# Fitting an antibody Fv to a DUF3892 protein

This site on the DUF3892 domain-containing protein of Blastochloris viridis poses a mixed chemical problem. A binder must cover aromatic rings and an N-terminal methionine while accommodating the serines, charges and polar backbone among them. All binding effects and structures described here come from a structure prediction model, not from laboratory measurement.

Target sequence: MAEYQVTHIRLSNGTTHQHITQLAIGGQWYTRQQVVDFIRSGHSFYTQVYGGSKTYLKVVDATPPYVQTFANNTPTDNLLSLPKAA

Starting Fv: VH: EVQLQQSGAELVRPGASVKLSCTTSGFTGSLALMHWVKQRPEQGLEWIGRLDLIIFETKYDPKFQGKATITVDTSSNTAYLHLSSLTSEDTAVYYCDGFPMSNPVAYWGPGTSVTVSS VL: DIVMTQSPSSLTVTTGEKVTMTCKSSQSLYSEAREKNFLTWYQQKPGQSPKLLIYWATKRASGVPDRFTGSGSGTDFTLSISGVQAEDLAVYYCQNVLHIPETFGAGTKLELK

Co-folded model of the target and the binder:
Amino acid sequence: MAEYQVTHIRLSNGTTHQHITQLAIGGQWYTRQQVVDFIRSGHSFYTQVYGGSKTYLKVVDATPPYVQTFANNTPTDNLLSLPKAA
Amino acid sequence: EVQLQQSGAELVRPGASVKLSCTTSGFTGSLALMHWVKQRPEQGLEWIGRLDLIIFETKYDPKFQGKATITVDTSSNTAYLHLSSLTSEDTAVYYCDGFPMSNPVAYWGPGTSVTVSS
Amino acid sequence: DIVMTQSPSSLTVTTGEKVTMTCKSSQSLYSEAREKNFLTWYQQKPGQSPKLLIYWATKRASGVPDRFTGSGSGTDFTLSISGVQAEDLAVYYCQNVLHIPETFGAGTKLELK
Repeated sequence: MAEYQVTHIRLSNGTTHQHITQLAIGGQWYTRQQVVDFIRSGHSFYTQVYGGSKTYLKVVDATPPYVQTFANNTPTDNLLSLPKAA
Repeated sequence: EVQLQQSGAELVRPGASVKLSCTTSGFTGSLALMHWVKQRPEQGLEWIGRLDLIIFETKYDPKFQGKATITVDTSSNTAYLHLSSLTSEDTAVYYCDGFPMSNPVAYWGPGTSVTVSS
Repeated sequence: DIVMTQSPSSLTVTTGEKVTMTCKSSQSLYSEAREKNFLTWYQQKPGQSPKLLIYWATKRASGVPDRFTGSGSGTDFTLSISGVQAEDLAVYYCQNVLHIPETFGAGTKLELK
């Protein structure tokens, strides 16, 4: 099982987690649905500020499903705080 | 579909080095991890290490530090296991094992037999 | 170094019987942050490469029959086969996939009487 840092996000017309359309891992872009599928397949994704601890992504079962970071079973905004690309 | 092909059997002398290959179709587009696993005759599985194909990071069992080196050539979809300073303890079948990004399935290669004899 | 201990080393059974084997790790394989147990089970038939059976301790891989059930948490894990069939004769390995090195257990060999 692998563990990957998300470094950047892309958003559609909006500013919430549901509007994240793509996530950058290892210099490559993946769609939200790809990352959902990767998490469901056993891989982990996290955000990490320099010198900080890892905060892991979970799938939120909505229609369509999306991803969000959680700490101590509490949703966080770490993913939305990442650099945004065009 | 991921399919793994491994290089042919090797018969080598003590002190030599060998380079084993594992070639995939879909290597850069579908696999997340490539593991290397050793199995000595009539014995269990030993994890050597892994290559992360997304971020190009390697991790090793400390027992294989200095013995084994994992590399990749993305232009040919081929991962390599380099074994150095061979001894009789290195006589084994060496498997590559591909783990995809999108499926909870492991794709094991057929293994490469390495025999170290004087 | 994480140690993976499988028991028993071998089992001899009759087809149709229920088989249970265990795997103990020297360290917890449960990740609180990810809420999963990072323990994998493999099947290796004679002369063949290993095959993934179970991941996250309890999830069957694609194409694995329902008679294979993984259970357990933390340090103690179990693989059960309900109604063993002739094609289930193999060595079964557990593997830690949380900690480096990703150590395998020594295996449990399943044989027919």

Binder residues are marked HC (heavy chain) or LC (light chain) and numbered sequentially along each chain; unmarked residues belong to the target. Each variant is made from and compared with the baseline, the best design so far, and its changes carry forward only where stated.

## HC P100N and LC R34W

HC P100 makes a backbone hydrogen bond to H43. LC R34 pairs with the charge of E3, hydrogen-bonds to S44 and lies against S44 and Y56. With both replaced, predicted affinity decreases sharply. No reliable pose emerges; one plausible factor is that tryptophan cannot supply arginine's charge.

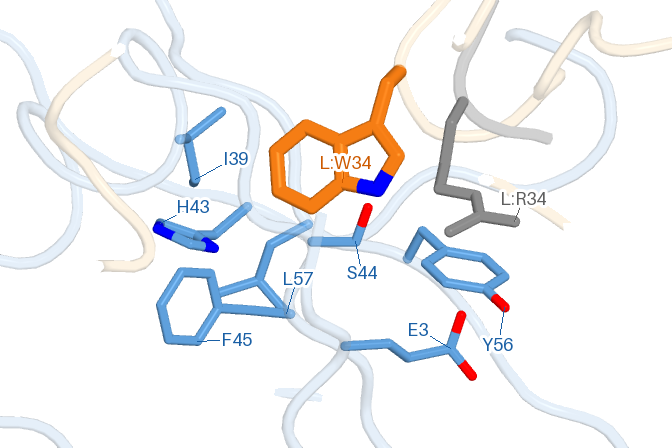
LC R34W is overlaid on the baseline pose, with the old side chain gray, the new one orange, and target residues including E3, S44 and Y56 blue. Each close-up shows one of several predicted models, with close polar atoms joined by dashes; the text follows the consensus of the predictions, so the two can differ.

## HC M101D/N103H and LC R34I

HC M101 nestles among Y4, Y30 and F38, HC N103 has a backbone hydrogen bond to S41, and LC R34 engages E3, S44 and Y56. This variant is predicted to bind far worse, and its placement is uncertain. Burying aspartate among aromatic rings may be costly, as may losing the arginine.

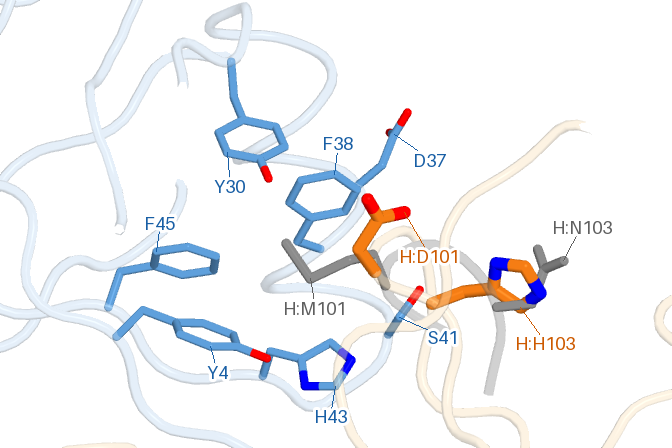
HC M101D/N103H is overlaid on the baseline pose near Y4, Y30, F38 and S41.

## HC L33F/D52S/I54F

HC L33 touches M1 and A2, while HC D52 and HC I54 rest against Y4. By the model, the variant is much less likely to bind. It has no dependable pose, possibly because the added rings crowd the surface around Y4.

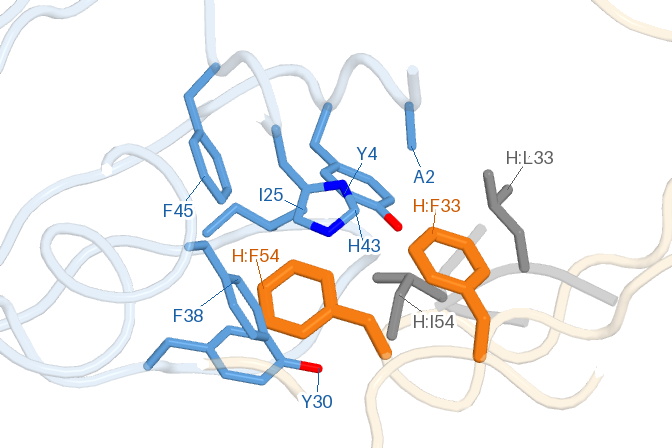
HC L33F/I54F is shown with A2, Y4, Y30 and F38.

## HC R50V and LC E35D

HC R50 only grazes M1, and LC E35 forms a salt bridge with K58. Predicted affinity is essentially unchanged, so the baseline stays. The valine has no consistent target contact, and the shorter aspartate scarcely reaches K58, suggesting that this salt bridge contributes little.

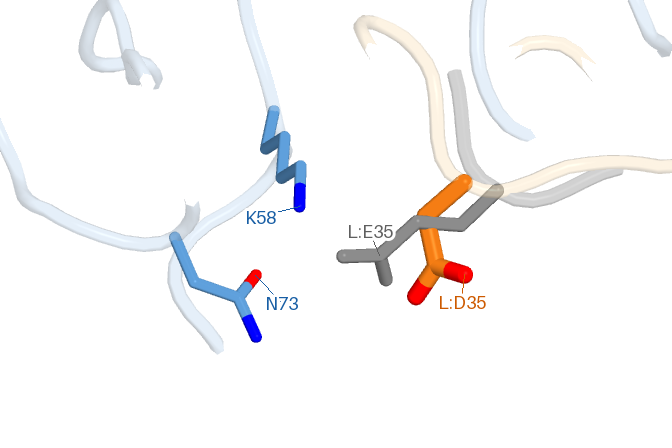
LC E35D is shown beside K58 and N73.

## HC P100R and LC R34E

These changes replace the proline bonded to H43 and the arginine paired with E3. A large decrease in predicted affinity follows. The model settles on no clear pose; repulsion between the new glutamate and E3, or a reshaped HC loop, could be responsible.

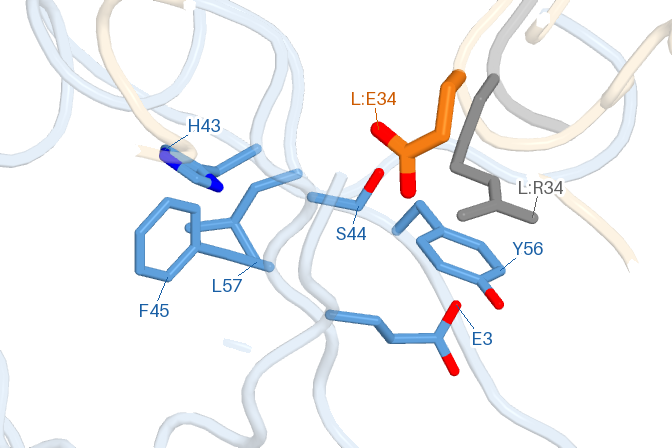
LC R34E is overlaid on the baseline pose near E3, S44 and Y56.

## HC F99W and LC Y55D

HC F99 and the framework residue LC Y55 both contact M1, and HC F99 also meets H43. The variant is predicted to bind much worse and cannot be placed reliably. A bulkier ring and a new charge may disrupt the nonpolar surroundings of the M1 side chain.

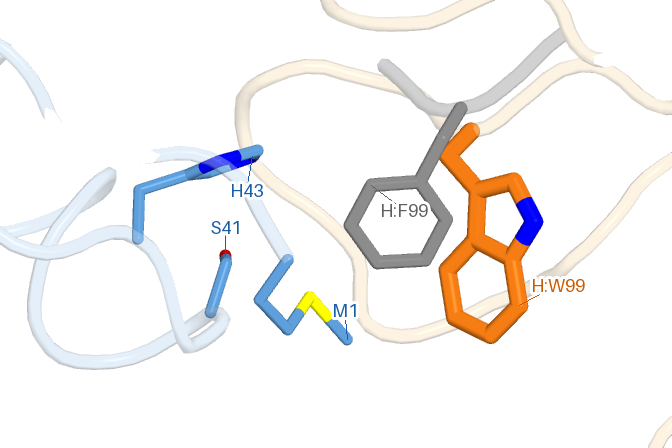
HC F99W is shown with M1, S41 and H43.

## HC I54V/M101R

HC I54 touches Y4, and HC M101 touches Y4, Y30 and F38. Predicted affinity increases, and this variant becomes the baseline. HC V54 now reaches Y4, Y30 and F38, while HC R101 lies against F38 and bonds to it backbone to backbone. HC A32 gains contact with H43, and HC S102 leaves F38. The smaller valine may let its loop settle onto the aromatic patch, though neither change is tested alone.

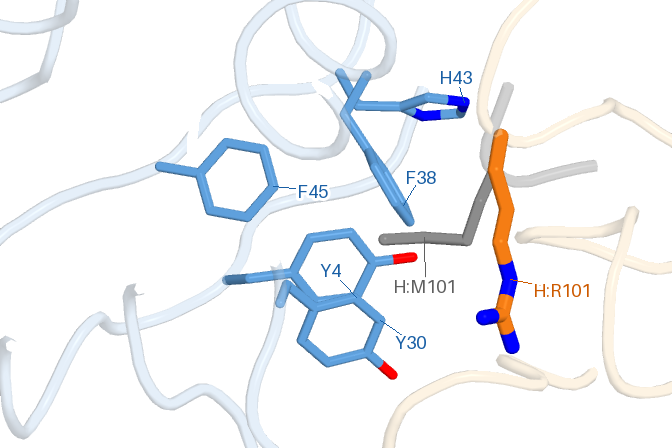
HC M101R is shown with Y4, Y30 and F38.

## HC V54I/R101K

HC V54 covers the aromatic patch, and HC R101 is bonded to the F38 backbone. Despite their similar chemistry, the replacements are predicted to bind worse. Isoleucine misses Y30, and lysine touches F38 without the hydrogen bond. LC R34 shifts its packing from Y56 to S44, and LC W56 gains R40 and S41, apparently too little to compensate.

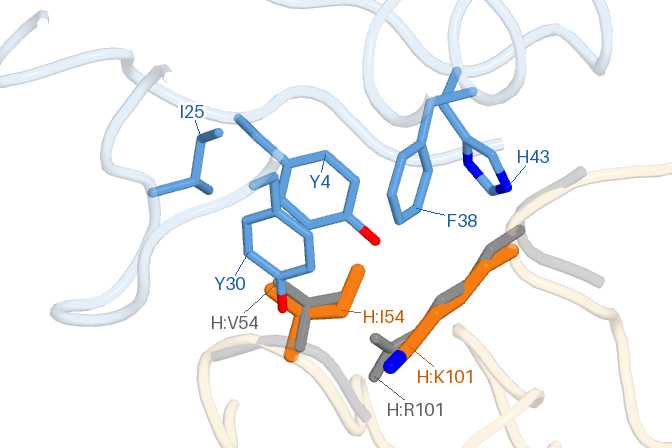
HC V54I/R101K is shown with Y4, Y30 and F38.

## HC A32G/P100A

Both original residues meet H43, HC A32 by packing and HC P100 through its backbone. Trimming them decreases predicted affinity greatly. The glycine merely brushes Y4, the new alanine skims S41 and H43, and HC S102 and HC N103 lose their backbone bonds to S41. Added flexibility may loosen these loops.

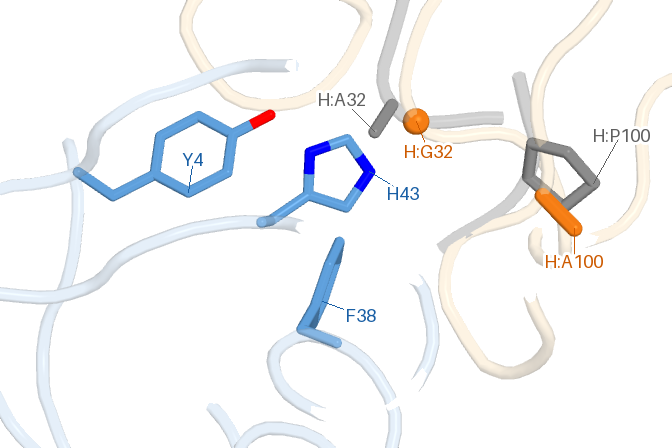
HC A32G/P100A is shown with Y4, F38 and H43.

## HC F99Y/N103T

In this baseline, HC F99 contacts M1 and HC N103 has a backbone hydrogen bond to S41. The variant is more likely to bind, by the model, and both changes carry forward. HC Y99 packs against M1 and H43 and hydrogen-bonds to the S41 backbone. HC T103 hardly contacts S41, and HC S102 loses its bond there. The tyrosine's hydroxyl may help outweigh those losses.

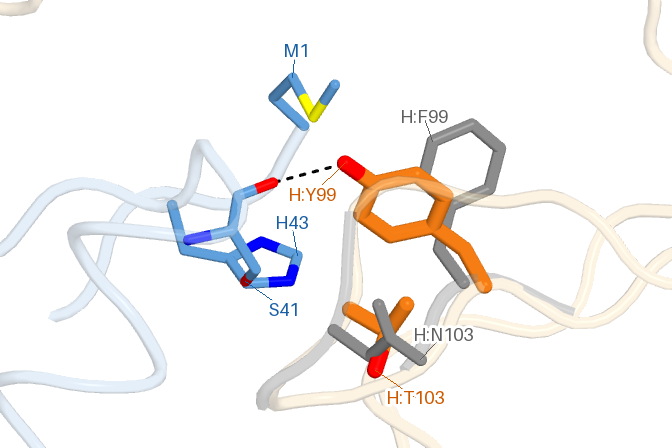
HC F99Y/N103T is shown with M1, S41 and H43.

## HC I55M and LC R34P

HC I55 rests on Y4, and LC R34 hydrogen-bonds to S44. Predicted affinity decreases steeply, leaving no trustworthy pose. Proline cannot donate a hydrogen bond and may distort the loop; the methionine's part is unresolved.

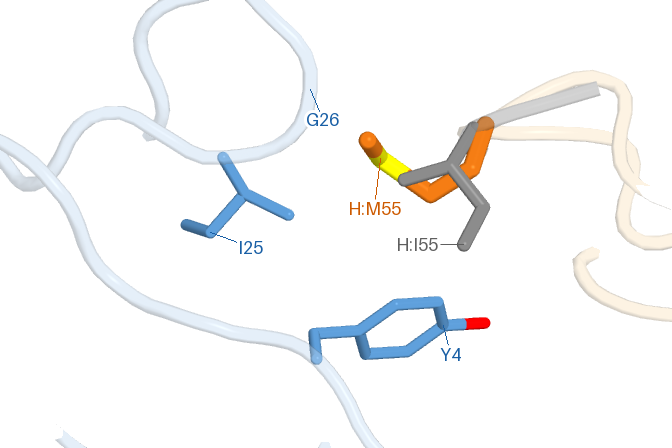
HC I55M is overlaid on the baseline pose near Y4, I25 and G26.

## HC I55P/Y99F and LC E102N

HC I55 contacts Y4, HC Y99 engages M1, S41 and H43, and LC E102 has no regular target partner. The model finds this variant far less likely to bind, and its pose is unresolved. Earlier baselines accommodate phenylalanine at HC 99, so the missing hydroxyl probably is not the whole explanation; proline may deform the loop beside Y4.

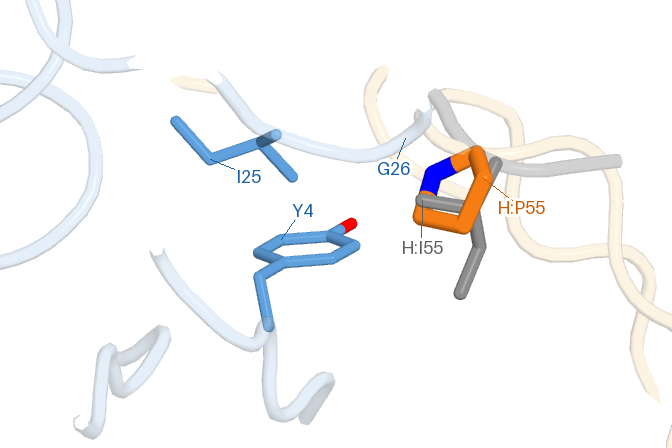
HC I55P is overlaid on the baseline pose near Y4, I25 and G26.

## HC A32V/R50S and LC A33N

HC A32 touches H43, HC R50 now hydrogen-bonds to the M1 backbone, and LC A33 touches Y56. The result is predicted to bind far worse. The valine contacts F38 and H43, the serine loses M1, and the asparagine keeps Y56. HC Y99 loses its S41 bond and H43 packing, and HC P100 its H43 bond. New bonds from HC S102 and HC T103 to S41, and from LC E102 to M1, seem insufficient. Since an earlier variant tolerates losing HC R50, crowding at H43 by valine is a plausible cause.

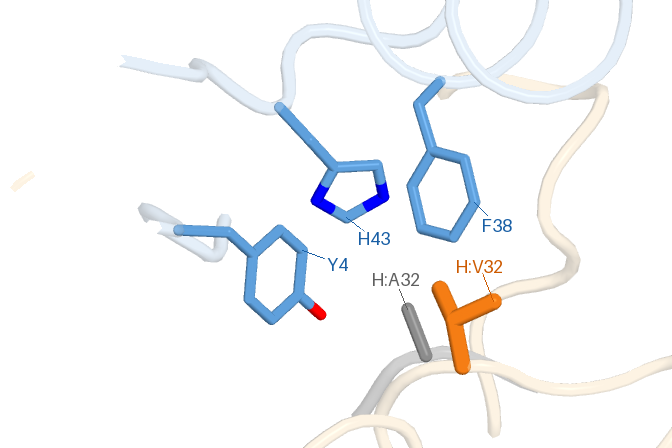
HC A32V is shown with Y4, F38 and H43.

## LC A33P/F38M/V97D

LC A33 lies against Y56 and LC F38 against M1, which LC V97 only brushes. An increase in predicted affinity makes this the baseline. The proline keeps Y56, the methionine keeps M1, and LC D97 bonds to M1 backbone to backbone. LC R34 gains a bond to the A2 backbone, and HC L33 reaches H43. Together the changes may seat the target's N-terminus more snugly.

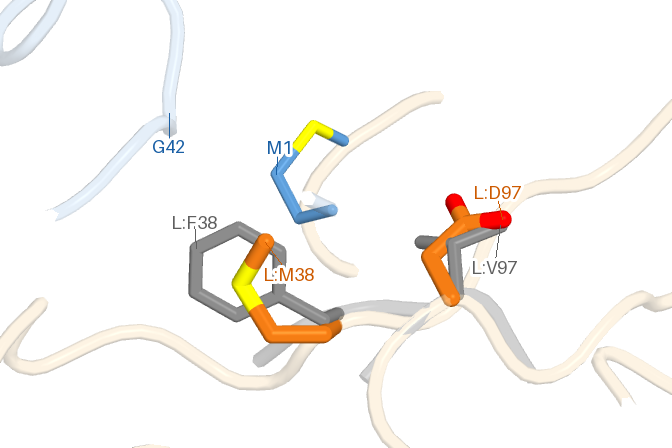
LC F38M/V97D is shown with M1 and G42.

## HC S30I/Y99D and LC E32S

HC Y99 engages M1, S41 and H43, whereas HC S30 and LC E32 make no lasting target contact. Predicted affinity decreases markedly. The aspartate only grazes M1, and the other new residues remain unengaged. HC R50 also loses its M1 bond, and LC W56 its S41 contact. Removal of the tyrosine ring is the likeliest cause.

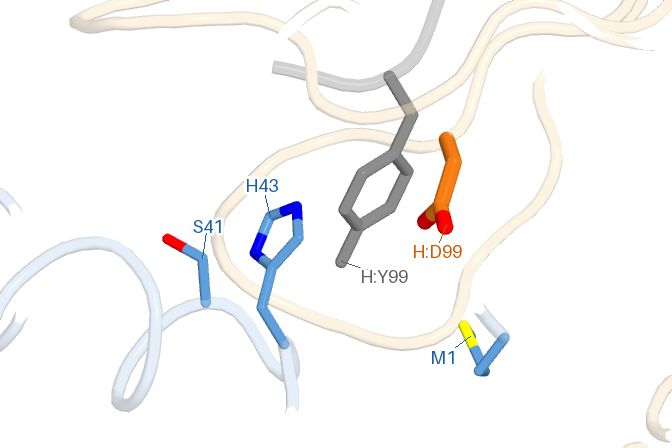
HC Y99D is shown with M1, S41 and H43.

## The combined design: HC I54V/F99Y/M101R/N103T and LC A33P/F38M/V97D

The best design overall is predicted to bind far better than the starting Fv, with a confidently modelled interface.

Final Fv: VH: EVQLQQSGAELVRPGASVKLSCTTSGFTGSLALMHWVKQRPEQGLEWIGRLDLVIFETKYDPKFQGKATITVDTSSNTAYLHLSSLTSEDTAVYYCDGYPRSTPVAYWGPGTSVTVSS VL: DIVMTQSPSSLTVTTGEKVTMTCKSSQSLYSEPREKNMLTWYQQKPGQSPKLLIYWATKRASGVPDRFTGSGSGTDFTLSISGVQAEDLAVYYCQNDLHIPETFGAGTKLELK

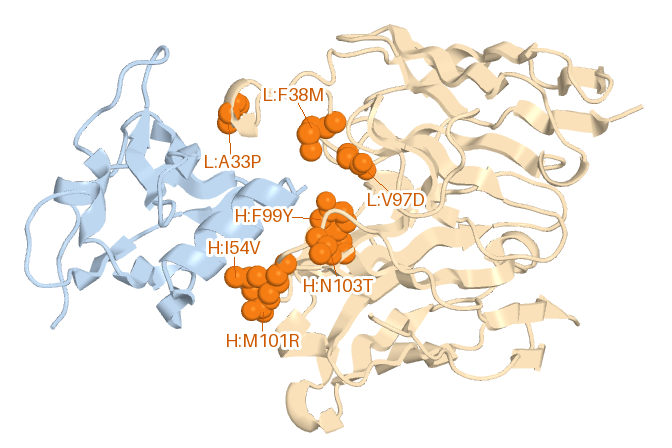
The whole final complex shows the target in pale blue and the binder in pale orange, with side chains that differ from the start as orange spheres.

## What the target wants

Every variant combines changes, so individual preferences remain inferences. The predictions favor compact nonpolar cover for the aromatic patch, with valine at HC 54 against Y4, Y30 and F38, isoleucine at HC 55 against Y4, and an accompanying arginine at HC 101 along F38. Around S41 and H43, they favor tyrosine at HC 99, proline at HC 100 and alanine at HC 32. For M1, they favor nonpolar packing from HC L33 and LC M38, plus hydrogen bonds to its backbone from HC R50 and LC D97. Arginine at LC 34 supplies bonds to A2, G42 and S44, while the K58 salt bridge appears dispensable.

The predictions disfavor every tested combination that replaces LC R34, HC A32, HC I55 or HC P100, puts aspartate at HC 99 or HC 101, or adds bulkier rings at HC 33, HC 54 or HC 99.